The target is the addiction module toxin RelE from an unclassified Candidatus Aminicenantes.

Target sequence: MAYSLIWNEGVLKDLKSLDHKTARSLVDSVKSRLAGDPLGLGKPLKGIFKGLYRYRHGDYRVIFALDRADKKVIILYIRHRSEAYRER

Starting nanobody, numbered sequentially rather than by an antibody scheme: EVKLVESGGGLVQPGGSLRLSCAASGSDISDYFMGWYRQTPGKQRDLVADILVTGLTFYGDSVKGRFTISRDNTKNTVYLQMNSLKPEDTAVYYCYGREAGSPDYWGQGTQVTVSS

All structures here are computed, so every effect on binding is a prediction and not a measurement.

The first step makes the substitution L52V in the binder's CDR2, where the leucine lies against A23 and R24 on a target helix. Once it is made, the binder is predicted to grip the target more loosely than the baseline, which is for now the starting design. The variant has no reliable pose from which to read contacts. Valine is shorter and branches closer to the backbone, so it probably cannot reach the surface that leucine covers. L52 stays.

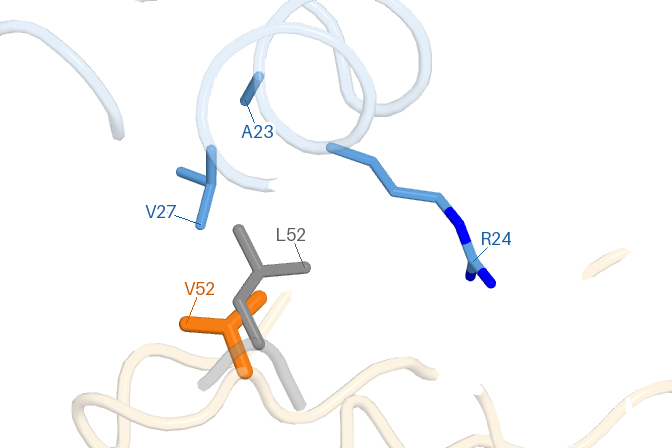
L52V laid onto the earlier design's pose near target A23, R24 and V27, with the old side chain in gray, the new one in orange and target residues in blue. The close-ups each come from a single predicted structure, whose polar contacts are dashed; the text follows the consensus of the predictions, so the two can differ.

Step two is D31W in CDR1, replacing an aspartate that forms a salt bridge with the target's K31. This variant is expected to bind less tightly than the baseline, and its position on the target is uncertain. Tryptophan cannot balance the lysine's charge, and its bulk may be hard to accommodate. The aspartate is kept.

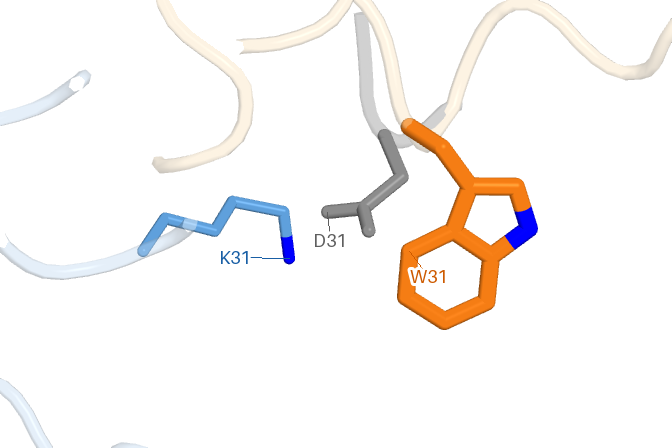
D31W laid onto the earlier design's pose beside target K31.

Step three combines F58E in CDR2 with Y96L in CDR3. The binder's F58 rests on the target's H20 and A23, while its Y96 both lies against and hydrogen-bonds to the target's R24. Engineered into the baseline, the pair loosens predicted binding, and no dependable arrangement of the complex emerges. One substitution puts a charge in place of an aromatic face and the other removes a hydrogen-bonding group. Either could be responsible, and neither is carried forward.

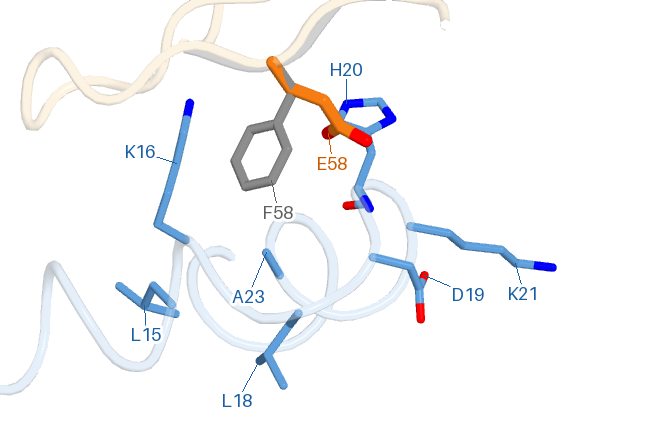
F58E laid onto the earlier design's pose, among target residues including K16, H20 and A23.

Step four tries Y96E alone, again replacing the tyrosine whose ring and hydroxyl meet the target's R24. In summary, it is a predicted improvement. The glutamate forms a salt bridge with R24, which suggests that an opposite charge serves this arginine better than a neutral hydrogen bond and a ring do. The binder's D50 already pairs with the same residue, so an acidic cluster is forming around it. Y96E joins the baseline.

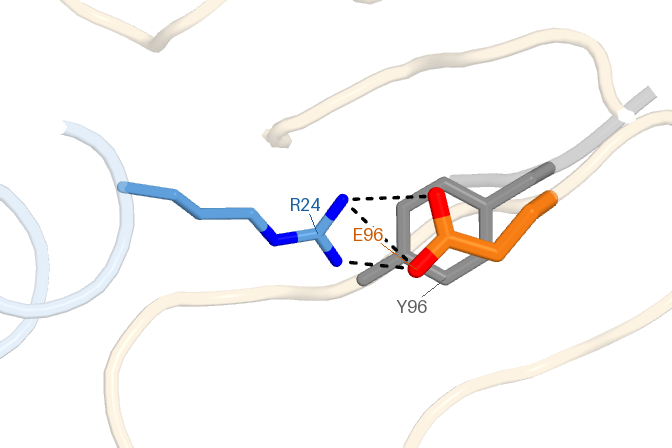
Y96E beside target R24.

Step five makes D104E in CDR3, where the aspartate, in the current baseline, also has a salt bridge to the target's R24. With this substitution in place, the binder is predicted to grip the target far more tightly. Yet E104 keeps no consistent contact with the target, so the contacts do not explain the gain. The longer side chain might ease crowding among the acids near R24 or suit the loop's shape better, but both ideas are conjecture. D104E is carried forward.

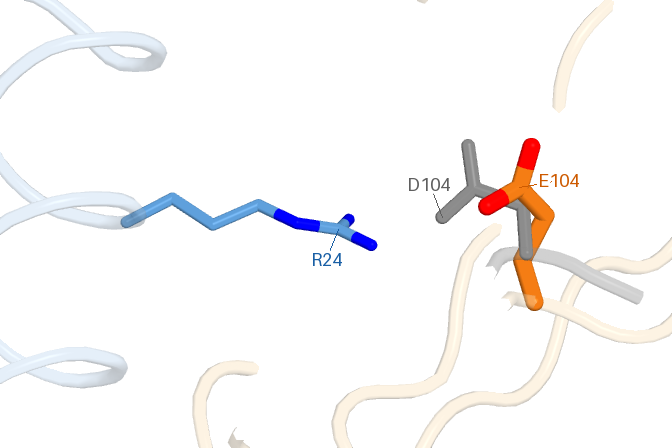
D104E shown with target R24.

Step six pairs F33Q in CDR1 with R98Q in CDR3. The binder's F33 spreads across the target's R24, V27 and D28. Its R98 makes a salt bridge with the target's D28 but also sits near the like charge of R24. The double variant is expected to bind far less tightly than the baseline.

Q33 still lies against R24 and hydrogen-bonds to its backbone, but no longer covers V27 or D28, while Q98 hydrogen-bonds to R24. Elsewhere, the binder's Y37 loses a hydrogen bond to R24, and the binder's D31 takes over from V53 in packing against the target's K31. Both the lost aromatic cover and the lost salt bridge are plausible costs, and this step cannot separate them. The baseline is unchanged.

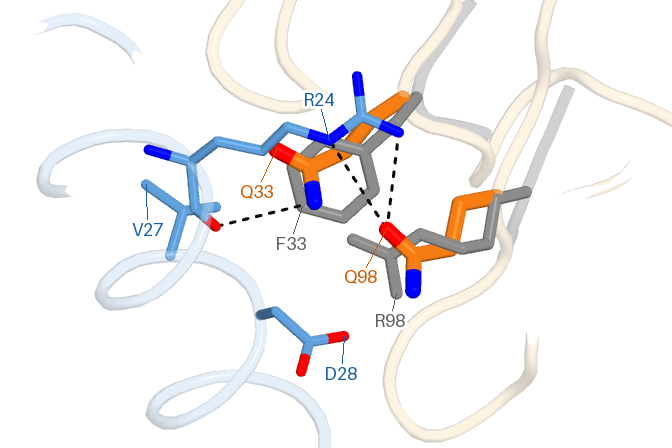
F33Q and R98Q with target R24, V27 and D28.

Step seven returns to L52V, now in a binder carrying E96 and E104, with the leucine still against the target's A23 and R24. Introduced into this baseline, the substitution greatly loosens predicted binding and again leaves the pose unresolved. The same direction in two backgrounds suggests that the leucine's reach matters regardless of the gains in CDR3. L52 is retained.

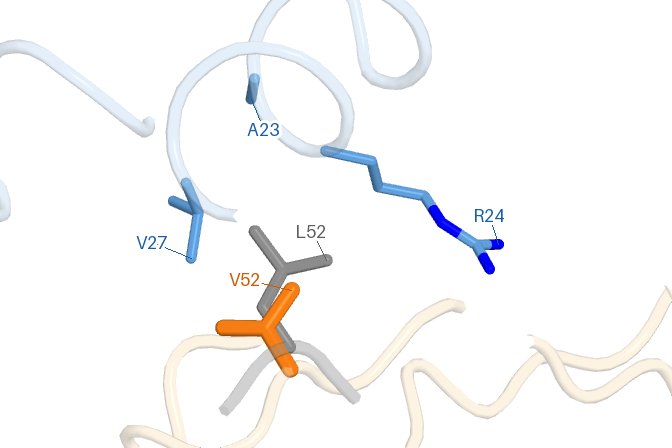
L52V near target A23, R24 and V27.

Step eight is F58L, at the phenylalanine that covers the target's H20 and A23. It amounts to a large predicted setback, with no trustworthy placement of the binder. Leucine preserves the nonpolar character, so hydrophobicity alone seems insufficient. A broad, flat ring probably fits against the histidine and the small alanine in a way that neither leucine nor the glutamate of step three can. F58 remains.

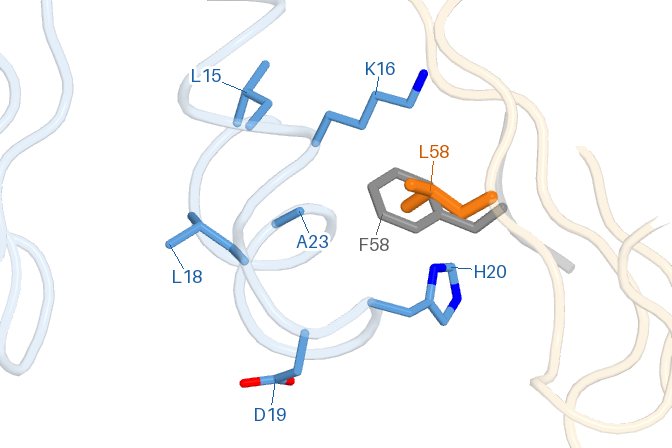
F58L among target residues including L15, K16, H20 and A23.

Step nine makes R98Q by itself, replacing the arginine that pairs with the target's D28 while lying close to its R24. Once this is done, the binder is predicted to hold the target more tightly than the baseline does. Q98 hydrogen-bonds to both R24 and D28, although the binder's Y37 again gives up its bond to R24. A neutral amide can donate and accept hydrogen bonds, and relief from the repulsion between arginines probably outweighs the lost salt bridge. The result also points to F33Q as the source of trouble in step six. R98Q enters the baseline.

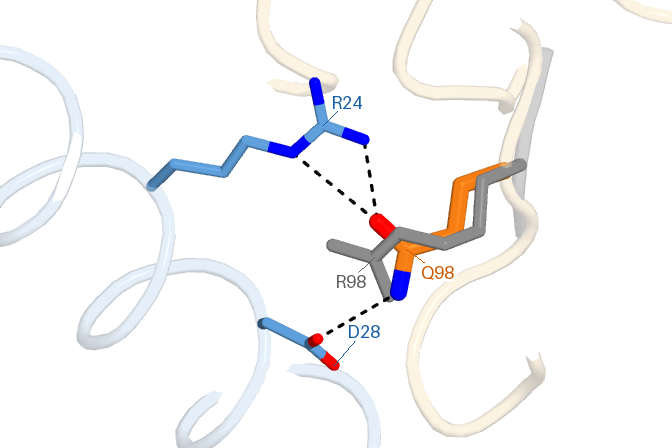
R98Q with target R24 and D28.

Step ten combines Y32W in CDR1 with T54P in CDR2. The binder's Y32 has no lasting contact with the target, whereas its T54 nestles against W7 on a target strand and the helical residues L12 and V27. This variant is expected to bind more tightly than the baseline.

W32 likewise stays clear of the target, and P54 only grazes L12, but their neighbours adjust. The binder's V53 now meets the target's W7, its L56 extends to K16, and its D31 adds a backbone hydrogen bond with the target's K31, while Q98 loses its bond to D28. Proline may settle CDR2 into a useful shape, or tryptophan may steady CDR1. Neither can be credited separately, and both are carried forward.

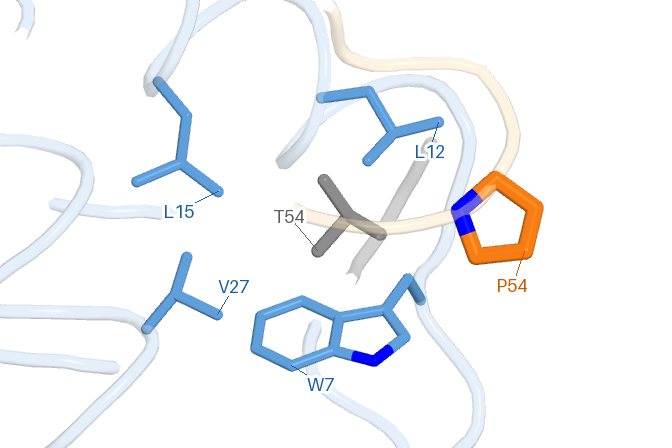
T54P with target W7, L12, L15 and V27.

Step eleven is G55N in CDR2, at a glycine that just brushes the target's L12. Built into the baseline, it leaves predicted binding about the same. N55 touches L12 just as lightly. Asparagine tolerates many of the backbone angles that glycine adopts in turns, which may be why it fits without adding anything. The baseline keeps G55.

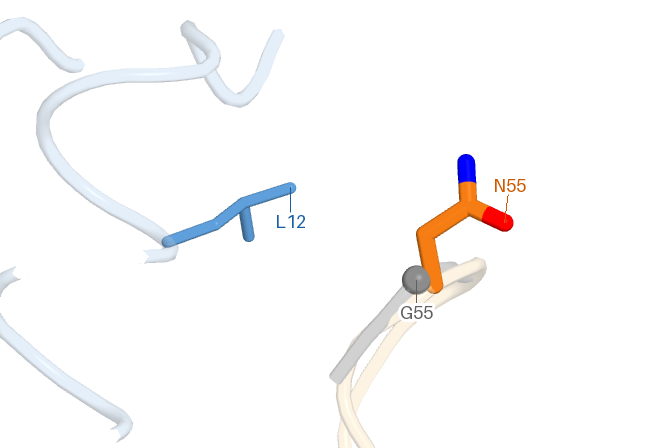
G55N near target L12.

Step twelve makes V53I and L56Y together in CDR2. The binder's V53 contacts the target's W7, and its L56 lies along L12, L15 and K16. Taken together, they are a predicted setback. I53 reaches further, touching L12, L15 and V27 as well as W7, while Y56 keeps L15 and K16 but leaves L12. The binder's T57 loses its backbone hydrogen bond to K16, and its F58 comes away from A23. The added bulk may shift the loop, buying new packing at the expense of established contacts, though which substitution does so is unclear. Neither is kept.

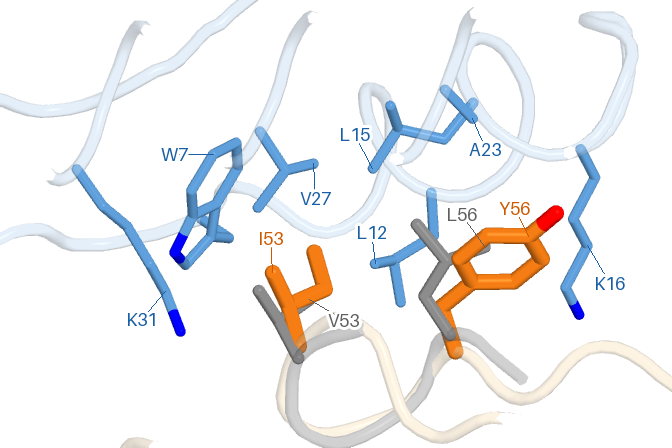
V53I and L56Y among target residues including W7, L12, L15, K16 and V27.

Step thirteen joins V53R in CDR2 to A100T in CDR3. The valine sits against the target's W7, and the alanine against its D28 and K31. With both substitutions made, the binder is predicted to grip far more loosely than the baseline. The new residues keep the same partners, and the backbone hydrogen bond to the target's K16 passes from the binder's T57 to G55. These modest changes do not account for so large a loss. Arginine may be unwelcome by a nonpolar patch flanked by lysines, or threonine may crowd the helix. Both are dropped.

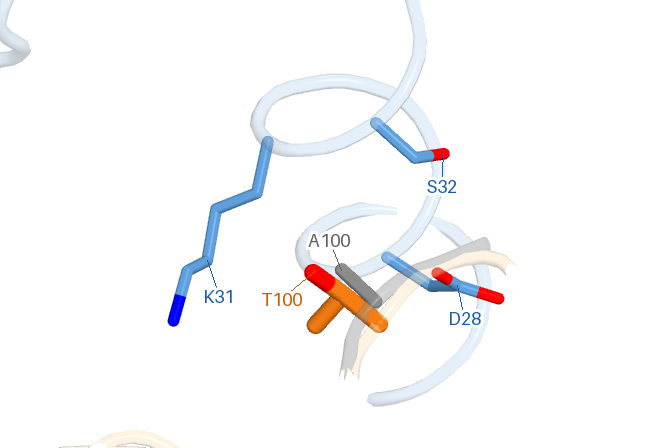
A100T with target D28, K31 and S32.

Step fourteen is P54V, at the CDR2 proline that skims the target's L12. The variant is expected to bind about as tightly as the baseline, and V54 has the same marginal contact. Proline's ring is therefore probably not essential, which weakens the idea that its rigidity produced the gain in step ten. P54 stays in place.

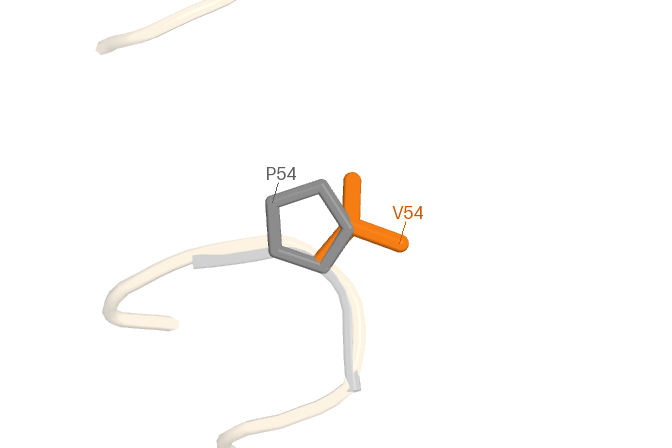
P54V, with no target residue close enough to be drawn.

Step fifteen makes F33G, removing the CDR1 ring that spans the target's R24, V27 and D28. Engineered into the baseline, it loosens predicted binding. G33 has only a faint contact with the target's K31. The binder's L52 picks up V27 and a backbone hydrogen bond with K31, and its A100 reaches S32, but D50 loses its salt bridge to R24 and T57 its backbone bond to K16. The interface appears to rearrange around the gap without making up for the ring. F33 is kept.

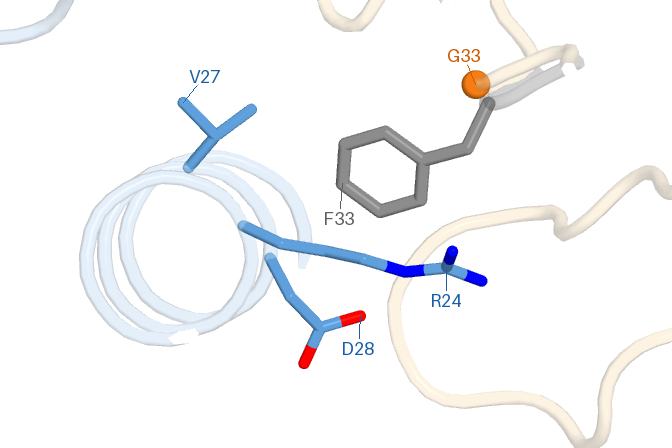
F33G with target R24, V27 and D28.

Step sixteen is D50F in CDR2. This aspartate rests against and hydrogen-bonds to the target's H20, and it forms a salt bridge with R24. The predicted result is a large setback, and the variant finds no convincing pose. Phenylalanine can supply neither polar interaction and probably needs more room than the site offers. D50 remains.

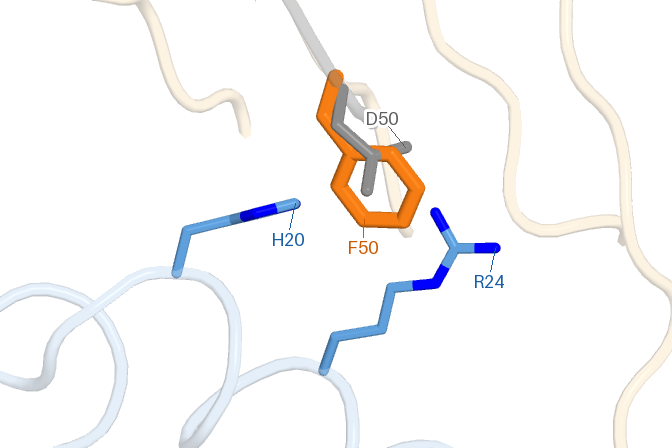
D50F laid onto the earlier design's pose near target H20 and R24.

Step seventeen tries F33Q alone, again at the ring lying over the target's R24, V27 and D28. Once it is made, the binder is predicted to hold the target more loosely than the baseline does. Of those partners, Q33 keeps only R24. As with glycine, the binder's L52 gains a backbone hydrogen bond with the target's K31 and its A100 reaches S32, apparently without compensating. Every replacement tried here suggests that this stretch of helix needs broad nonpolar cover. The baseline stands.

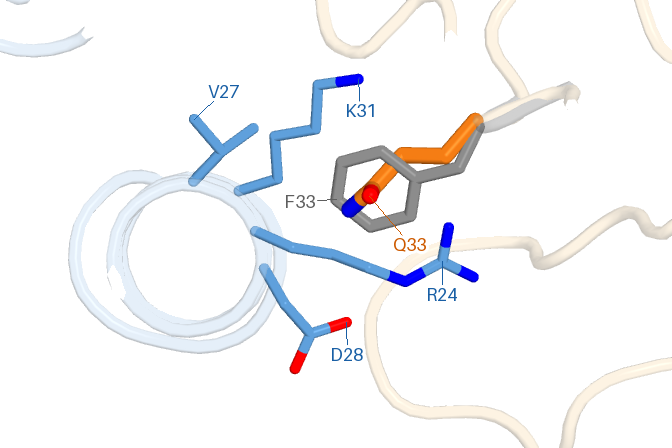
F33Q with target R24, V27, D28 and K31.

The best design overall is the baseline established in step ten, carrying Y32W, T54P, Y96E, R98Q and D104E. It is predicted to bind far better than the starting nanobody, and its interface is modelled with confidence.

Final sequence: EVKLVESGGGLVQPGGSLRLSCAASGSDISDWFMGWYRQTPGKQRDLVADILVPGLTFYGDSVKGRFTISRDNTKNTVYLQMNSLKPEDTAVYYCEGQEAGSPEYWGQGTQVTVSS

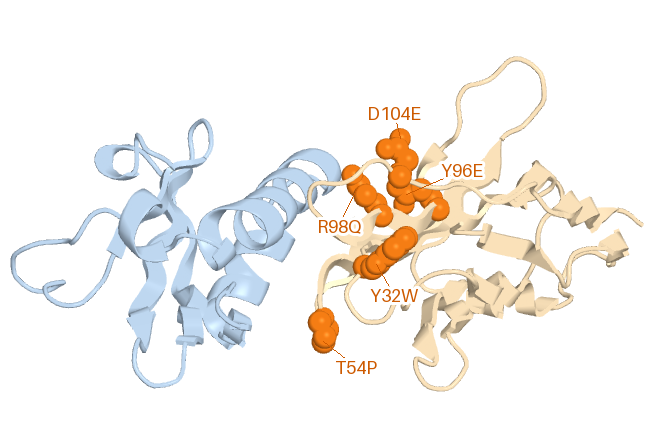
The whole final complex, with the target in pale blue, the binder in pale orange and the side chains that differ from the start as orange spheres.

On this target, the predictions favor a binder organized around R24, with acidic side chains at binder positions 50 and 96 and a neutral glutamine, rather than another arginine, at 98. They also favor glutamate over aspartate at 104, for reasons the contacts do not reveal, and keeping the binder's D31 opposite the target's K31.

Around those charges, they favor well-fitted nonpolar side chains: phenylalanine at 33 across the target's R24, V27 and D28, leucine at 52 against A23 and R24, and phenylalanine at 58 over H20 and A23. The binder's V53 and L56 cover the patch formed by the target's W7, L12 and L15, while its T57 and G101 make backbone hydrogen bonds with K16 and D28. W32 and P54 are favored as a pair, and positions 54 and 55 tolerate some variation.

The changes to avoid, by these predictions, are shrinking the side chains at 33, 52 or 58 and replacing the acids at 31 or 50 with bulky aromatics. Enlarging 53 together with 56 or 100 is also disfavored, even where it creates new contacts.